Substitutions in a minibinder against a Mycobacteriales AIR synthase related, N-terminal domain protein

Target sequence: MSSGEPGPTLRQLGEFGMIDRLLAGRRQPPTTALGPGDDAAVVLTGDGRTVISTDMLVQGRHFRLDWSTPEDVGRKAVAQNAADIEAMGAAPTAFVVGLGAPPETLAARVSEFADAMWDEAGQIGAGIVGGDLVNCPQWVVAVTVLGDLAGVRRCCEQEPARAR

Starting binder sequence: GVSEEDLAELFSRPGVRGLVRWVMRVLARFLKRNPDALDDPEAMADLEEIIEQGLDMLARRYRKMRRRRAR

Backbone model:
Amino acid sequence: MSSGEPGPTLRQLGEFGMIDRLLAGRRQPPTTALGPGDDAAVVLTGDGRTVISTDMLVQGRHFRLDWSTPEDVGRKAVAQNAADIEAMGAAPTAFVVGLGAPPETLAARVSEFADAMWDEAGQIGAGIVGGDLVNCPQWVVAVTVLGDLAGVRRCCEQEPARAR
Amino acid sequence: GVSEEDLAELFSRPGVRGLVRWVMRVLARFLKRNPDALDDPEAMADLEEIIEQGLDMLARRYRKMRRRRAR
Repeated sequence: MSSGEPGPTLRQLGEFGMIDRLLAGRRQPPTTALGPGDDAAVVLTGDGRTVISTDMLVQGRHFRLDWSTPEDVGRKAVAQNAADIEAMGAAPTAFVVGLGAPPETLAARVSEFADAMWDEAGQIGAGIVGGDLVNCPQWVVAVTVLGDLAGVRRCCEQEPARAR
Repeated sequence: GVSEEDLAELFSRPGVRGLVRWVMRVLARFLKRNPDALDDPEAMADLEEIIEQGLDMLARRYRKMRRRRAR
């Protein structure tokens, strides 16, 4: 790690090296029974129903990296998908994220993206429970989000009448 | 029409509040880096794009909320 060097790239770390870096020190919400690091994750449901949505963000189409940062992209990706789940009356519980990026991308920039995603998901009580990383000429972010219909409004079985 | 109650519900949602934070952070940083943006056509075009993306994201979620409630 010499002075002036920007650090390793995705190519230099390899997929497993980068994934290990991204998963280190992360926490999960109580709804995550089995978190990331396996072939799949296990997420609990409140009432046996799961709301599912997916969306993609493509560099040059849905964001630009000349006026936004990987942190901005990560926050946008989580917030946008969470809002879609909320539009169905559900609370987000879990995200699965695929990232395509050039192999010359600095690992630090991918970490900025991932840190932001984890932070944003955590703020809404959800977790990042899995994902994938592949080579791509530009940044492409694919997000699948799960939500719980009972989590936002189910506590009102004995609720007094609400003001309207 | 646009209702005050529907807008209040929309902006109470954590995901939507996250989109608002995203727009505000990106705009603030852009203007700090481009203090003369209003006098620079290229910077002004970028600013307009940021605002348009923010408005589009919010408008889409508002329309989805309205369609769901109408059913």

The 71-residue binder meets the target mainly through its second and third helices. The site runs from the target's Trp67, along a helix bearing Asp72, Lys76, Ala79, Gln80, Ala83, Asp84 and Glu86, to Met88, with Glu120 and Ile124 alongside. Every structure and binding effect described here is predicted by computation, not measured. Each step makes substitutions in the template, the best binder so far.

1. What does R13I+K64Q do, given that binder Arg13 rests against target Glu86 and binder Lys64 forms a salt bridge with target Asp84? Predicted affinity is far lower. No reliable bound arrangement emerges. Removing two positive charges beside acidic target residues may be responsible, but their shares cannot be separated.

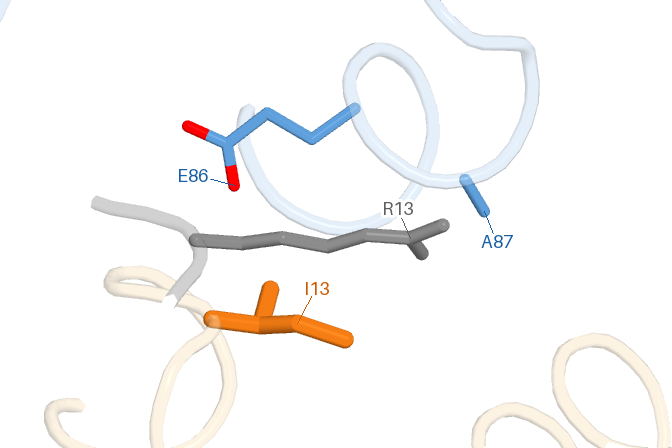
R13I is shown with the old side chain in gray, the new one in orange, and target Glu86 and Ala87 in blue. The close-ups each come from a single predicted structure, whose polar contacts are dashed; the description keeps to bonds found in a majority of the models.

2. What follows from L19F+R21V, where binder Leu19 touches target Ala79 and Gln80, and binder Arg21 pairs with target Glu120? The design ranks lower. Its placement is too uncertain for contacts to explain why, though valine's poor fit in helices might contribute.

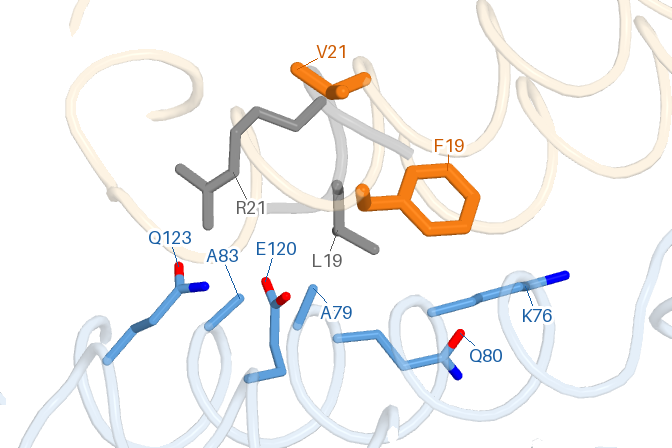
L19F+R21V is shown with target Ala79, Gln80, Glu120 and Gln123.

3. How does I50L+M57E fare, when binder Ile50 and Met57 lie against target Trp67 and Lys76, respectively? The predicted effect is negative. Both contacts persist, but the new glutamate sits near target Asp55, and binder Gln53 and Lys64 lose polar contacts. Repulsion between the two acids is a plausible cause.

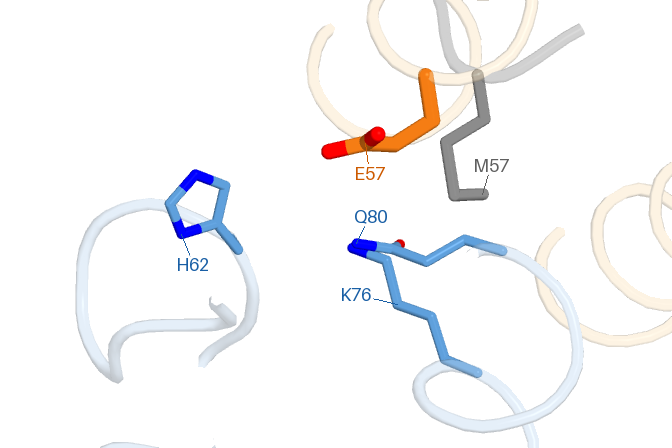
M57E is shown with target His62, Lys76 and Gln80.

4. Binder Trp22 touches target Asp72 and Lys76, hydrogen-bonding to the former's backbone, while binder Arg61 bonds to the target's Gln80 backbone, touches its Ala83 and pairs with its Asp84. What does W22D+R61Y do? It is predicted to destabilize the complex. No dependable model results, so it is only an inference that replacing a ring with an acid beside Asp72 hurts.

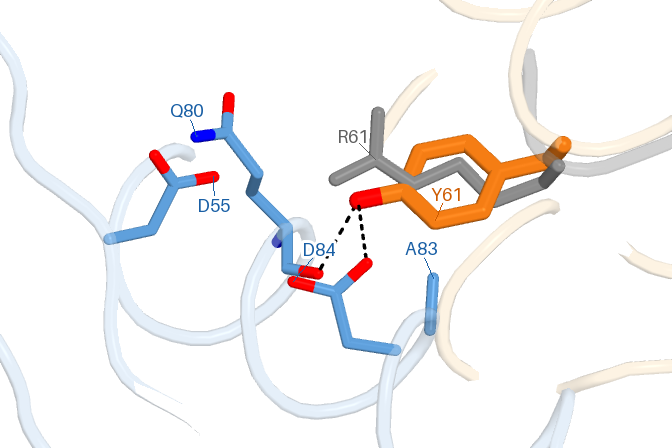
R61Y is shown with target Gln80, Ala83 and Asp84.

5. What about P14N+R25Y, with binder Pro14 against target Ile124 and binder Arg25 near the like-charged target Arg75? The design is predicted to bind more weakly. The asparagine keeps the Ile124 contact and adds a backbone hydrogen bond to target Glu86, while the tyrosine finds no steady partner. These contacts do not explain the decline.

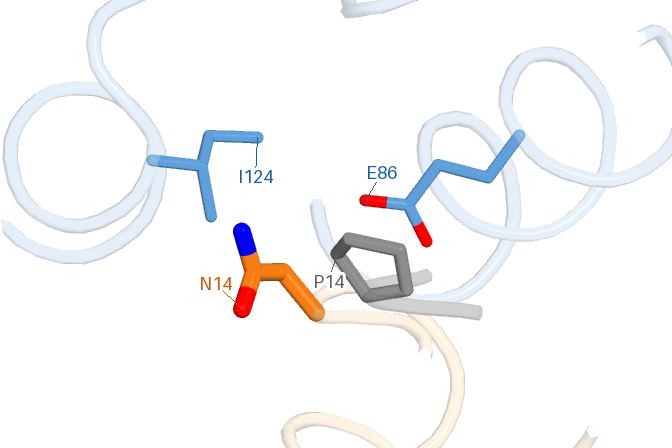
P14N is shown with target Glu86 and Ile124.

6. What happens with R61I alone, replacing the binder arginine that engages target Gln80, Ala83 and Asp84? Predicted affinity is higher, and this becomes the template. The isoleucine lies against Ala83 and Asp84, and binder Arg60 takes over the salt bridge. Binder Met57 reaches target Gln80, and binder Arg68 bonds to the target's Ala87 backbone. A compact nonpolar side chain probably suits the alanine surface and lets its neighbors settle in.

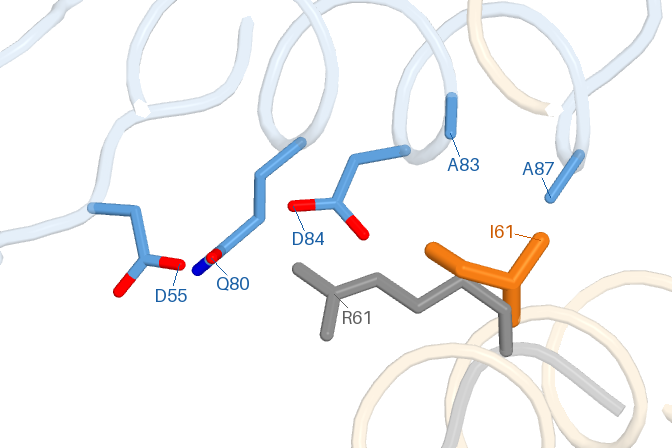
R61I is shown with target Gln80, Ala83, Asp84 and Ala87.

7. How does R13I+L19G compare, given that binder Arg13 touches target Glu86 and binder Leu19 covers target Ala79 and Gln80? It ranks lower. The isoleucine meets target Ala83, Glu86 and Ala87, but the glycine only grazes Ala79, and binder Val16 loses its backbone bond to Glu86. Glycine may leave a gap and loosen the second helix.

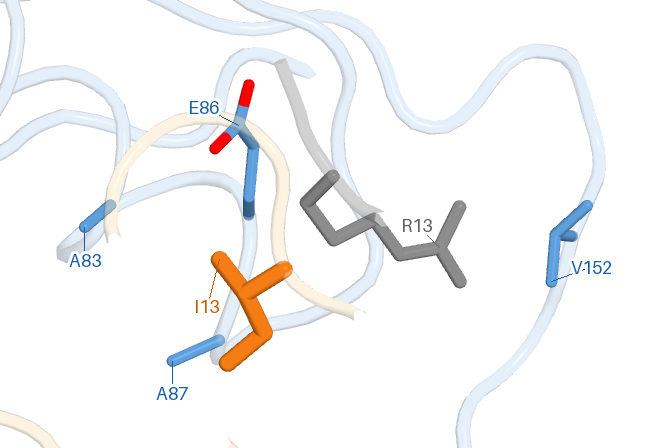
R13I is shown with target Ala83, Glu86 and Ala87.

8. What comes of L19D+Q53N, which replaces that same leucine and the binder glutamine hydrogen-bonded to target Lys76? The predicted effect is strongly negative. The aspartate forms a salt bridge with Lys76 and the asparagine bonds to the target's His62 backbone, yet binder Met57 and Ile61 lose packing. The new bonds probably cannot repay the cost of burying a charge and disturbing that packing.

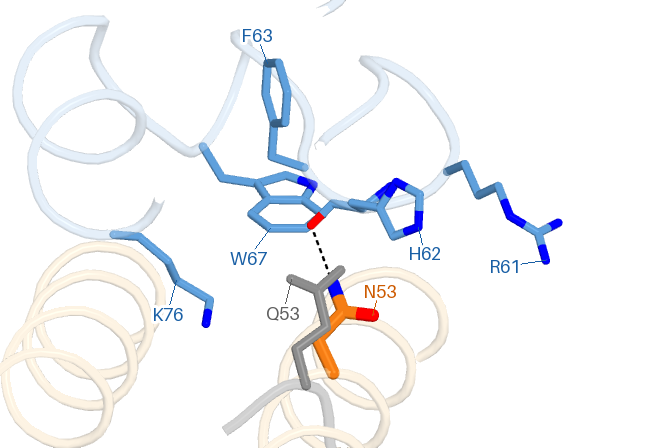
Q53N is shown with target His62, Trp67 and Lys76.

9. Binder Arg21 forms a salt bridge with target Glu120, so what does R21Q do? Predicted affinity is about the same, and the template stays. The glutamine has no lasting target contact, which suggests that the bridge contributes little, as is common for charge pairs exposed to water.

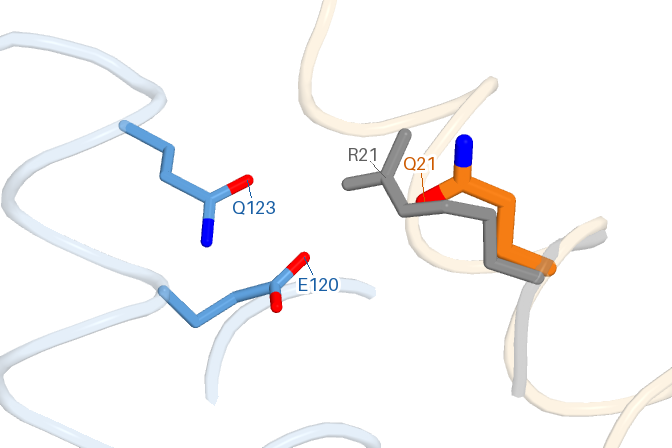
R21Q is shown with target Glu120 and Gln123.

10. What of R21Y+R71Y, replacing the same arginine and the binder's last residue, which has no steady partner? The ranking hardly moves, and neither is kept. Binder Tyr21 holds no target contact, while binder Tyr71 touches target Met88 and makes a backbone hydrogen bond with target Arg49. Contacts from a flexible chain end may be worth little.

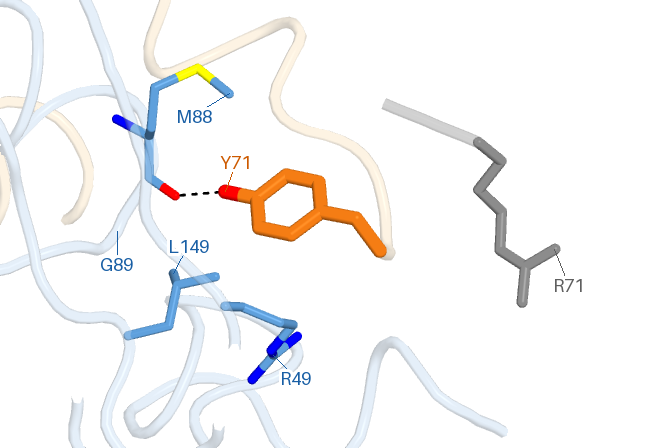
R71Y is shown with target Arg49 and Met88, the old binder overlaid on the new pose.

11. How does R29K affect a binder position that pairs with target Asp72? The predicted effect is neutral, leaving the template unchanged. Lysine keeps the salt bridge, so either positive side chain seems to serve.

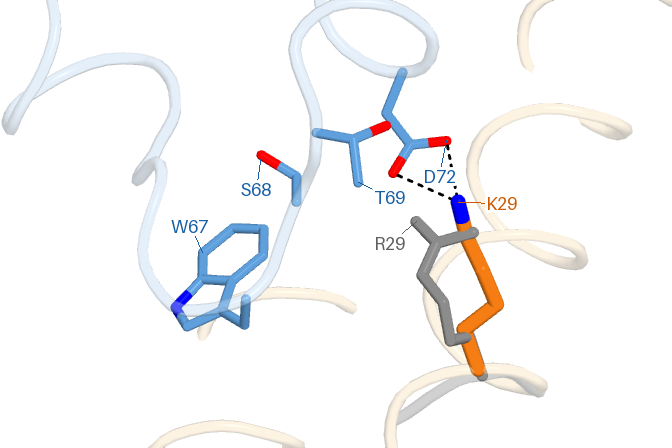
R29K is shown with target Trp67 and Asp72.

12. Binder Asp46 pairs with target Arg64, touches target Trp67 and lies near target Asp66, while binder Gln53 bonds to target Lys76. What does D46Q+Q53W bring? The design is predicted to bind far more weakly. The tryptophan spreads over target His62, Phe63, Arg64 and Trp67, but binder Phe30, Gln46 and Glu49 are no longer against Trp67. The bulky ring may displace the group that normally surrounds it.

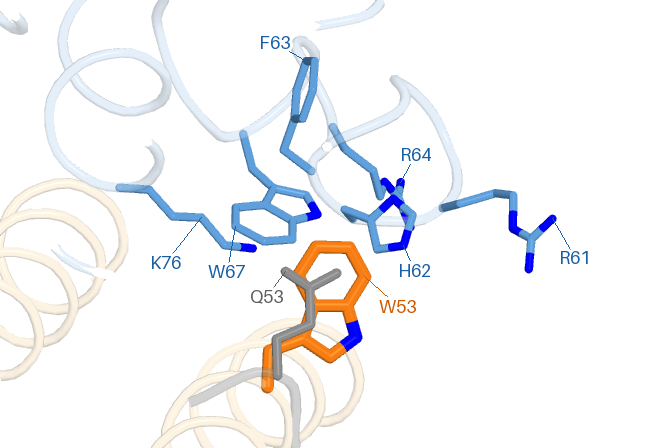
Q53W is shown with target His62, Phe63, Arg64 and Trp67.

13. What results from L19F+D46S, changing the binder leucine on target Ala79 and Gln80 and the binder aspartate on target Arg64 and Trp67? It ranks about level with the template and is not kept. The phenylalanine retains leucine's contacts and adds target Lys76, whereas the serine only brushes Trp67. Both may be tolerated, or a gain may offset a loss.

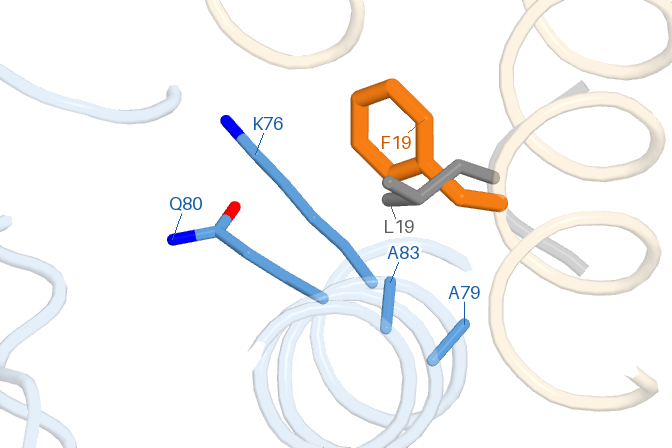
L19F is shown with target Lys76, Ala79 and Gln80.

14. What does G18R do where binder Gly18 lightly contacts target Ala79 and Glu120? It is predicted to destabilize the complex. The arginine reaches target Ala79 and Ile124 and pairs with target Glu86, but the binder shifts, and its Arg13 and Val16 lose their hold on Glu86. There is probably too little room for a long side chain.

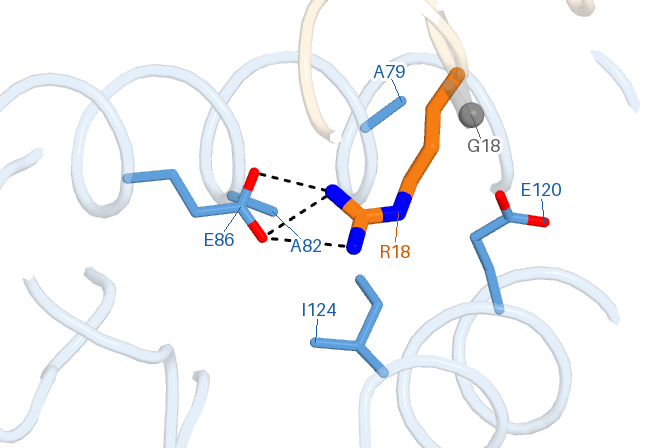
G18R is shown with target Ala79, Glu86 and Ile124.

15. How does I61R+R69Q fare, with binder Ile61 against target Ala83 and Asp84 and binder Arg69 lacking a steady partner? Predicted affinity is lower. The restored arginine regains its earlier bonds and the glutamine stays free, but binder Arg60 loses target Asp84 and binder Met57 loses target Gln80. This looks like step 6 in reverse.

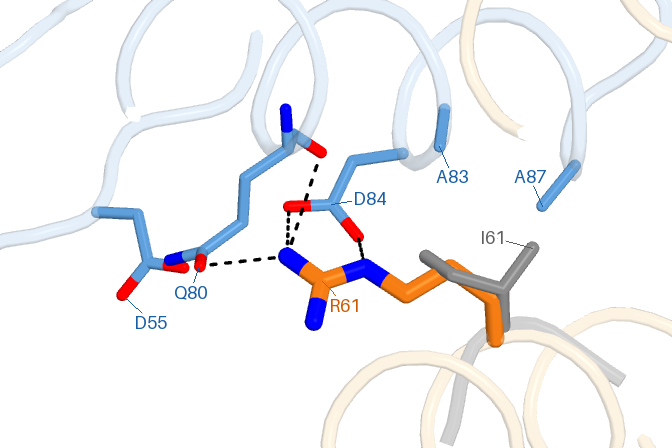
I61R is shown with target Gln80, Ala83 and Asp84.

16. And R60N+I61R, replacing that isoleucine along with the binder arginine paired with target Asp84? The design ranks lower. Binder Arg61 takes the salt bridge, the asparagine makes no stable contact, and the binder shifts, again parting its Met57 from target Gln80. Competition between adjacent arginines therefore seems insufficient to explain isoleucine's advantage.

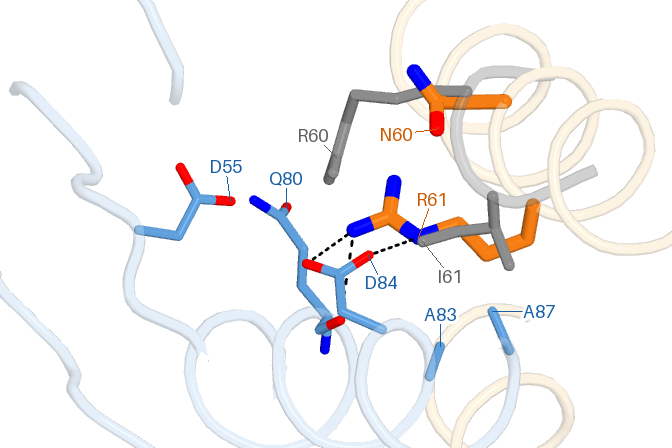
R60N+I61R is shown with target Gln80, Ala83 and Asp84.

17. Binder Met65 touches target Ala87, while binder Arg68 bonds to that alanine's backbone and touches target Met88 and Gly89. What does M65H+R68Y do? It is predicted to stabilize the complex, and both substitutions join R61I in the template. The histidine touches Ala87 and supplies the backbone bond, the tyrosine lies on Met88, and binder Leu10 also reaches Ala87. Aromatic rings pair well with methionine, which may help, though neither substitution is tested alone.

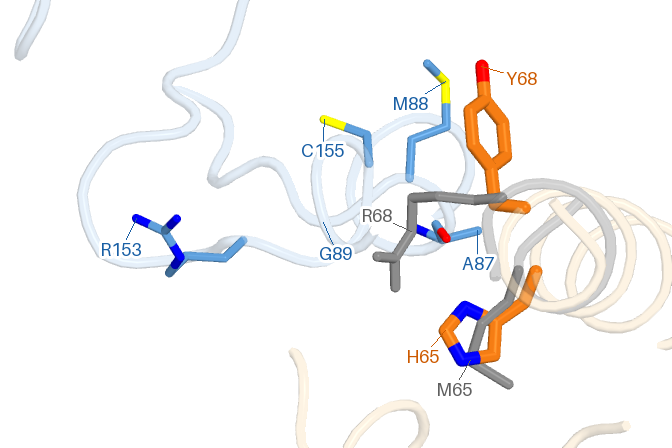
M65H+R68Y is shown with target Ala87, Met88 and Gly89.

18. What follows from W22H+L38F, where binder Trp22 meets target Asp72 and Lys76 and binder Leu38 sits in a loop without steady target contact? Predicted affinity is essentially unchanged, so the template stands. The histidine preserves tryptophan's packing and backbone bond, probably because it too has a ring NH. The phenylalanine gains no partner, and binder Leu19, Val26 and Asp46 shed contacts.

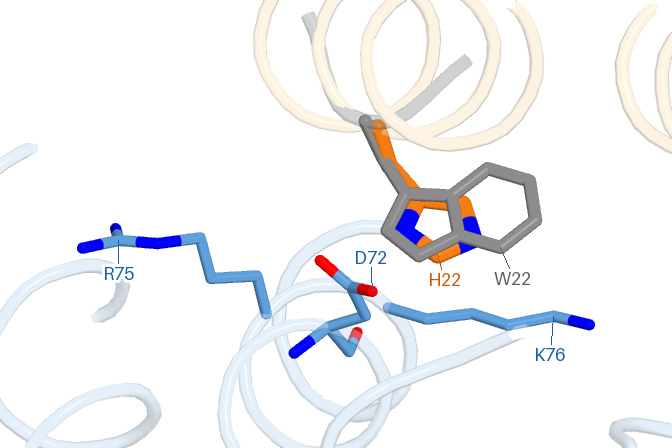
W22H is shown with target Asp72, Arg75 and Lys76.

19. What about F11L+W22H, changing that tryptophan together with binder Phe11, a first-helix residue with no regular target contact? The design is predicted to bind more tightly and becomes the template. The histidine again holds target Asp72 and Lys76, the leucine stays off the target, and binder Asp46 loses both its bridge to target Arg64 and its closeness to target Asp66. Comparison with step 18 points toward F11L, perhaps acting within the binder's fold, but W22H is never isolated and the contacts give no clear explanation.

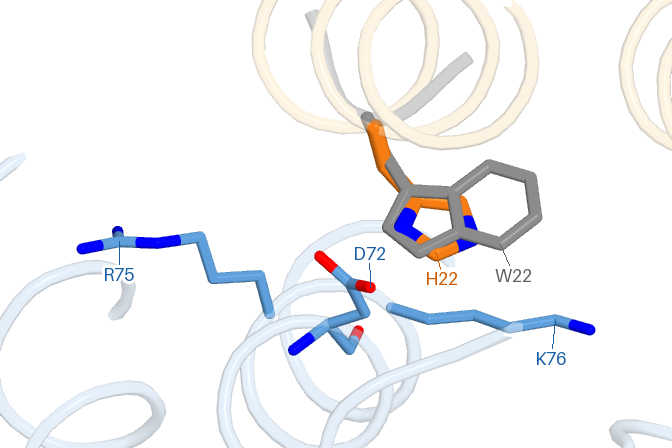
W22H is shown beside target Asp72, Arg75 and Lys76.

The best design carries F11L+W22H+R61I+M65H+R68Y, ranks far higher than the start and has a confidently modelled interface: GVSEEDLAELLSRPGVRGLVRHVMRVLARFLKRNPDALDDPEAMADLEEIIEQGLDMLARIYRKHRRYRAR

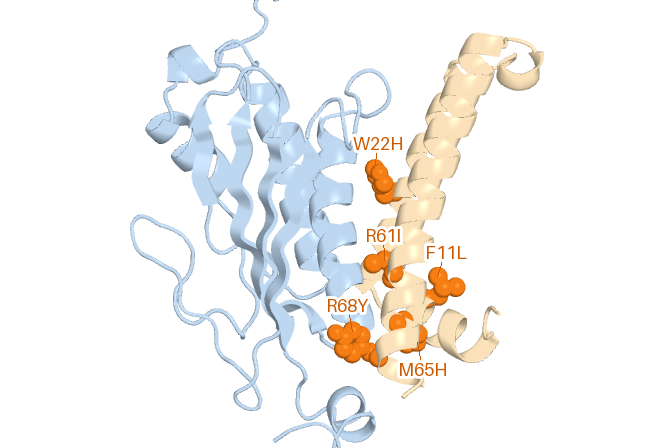
The final complex shows the target in pale blue, the binder in pale orange, and side chains that differ from the start as orange spheres.

For this target, the predictions favor close packing along the helix from Asp72 to Met88. On the binder's third helix, that means isoleucine over arginine at 61, against target Ala83 and Asp84, and His65 with Tyr68 over target Ala87 and Met88. On its second helix, they favor glycine over arginine at 18, a substantial nonpolar side chain at 19, and a hydrogen-bonding ring at 22.

The best model also keeps backbone bonds from binder Gly15 and Val16 to target Glu86, surrounds target Trp67 with binder positions 30, 46, 49 and 50, and sets positive charges at binder 29 and 64 against target Asp72 and Asp84. The salt bridge at binder 21 appears dispensable. Judging from paired substitutions, the predictions disfavor acids at binder 19, 22 and 57, glycine at 19, tryptophan at 53, and removing the charges at 13 and 64 together. A new contact seems to help only when the surrounding fit survives.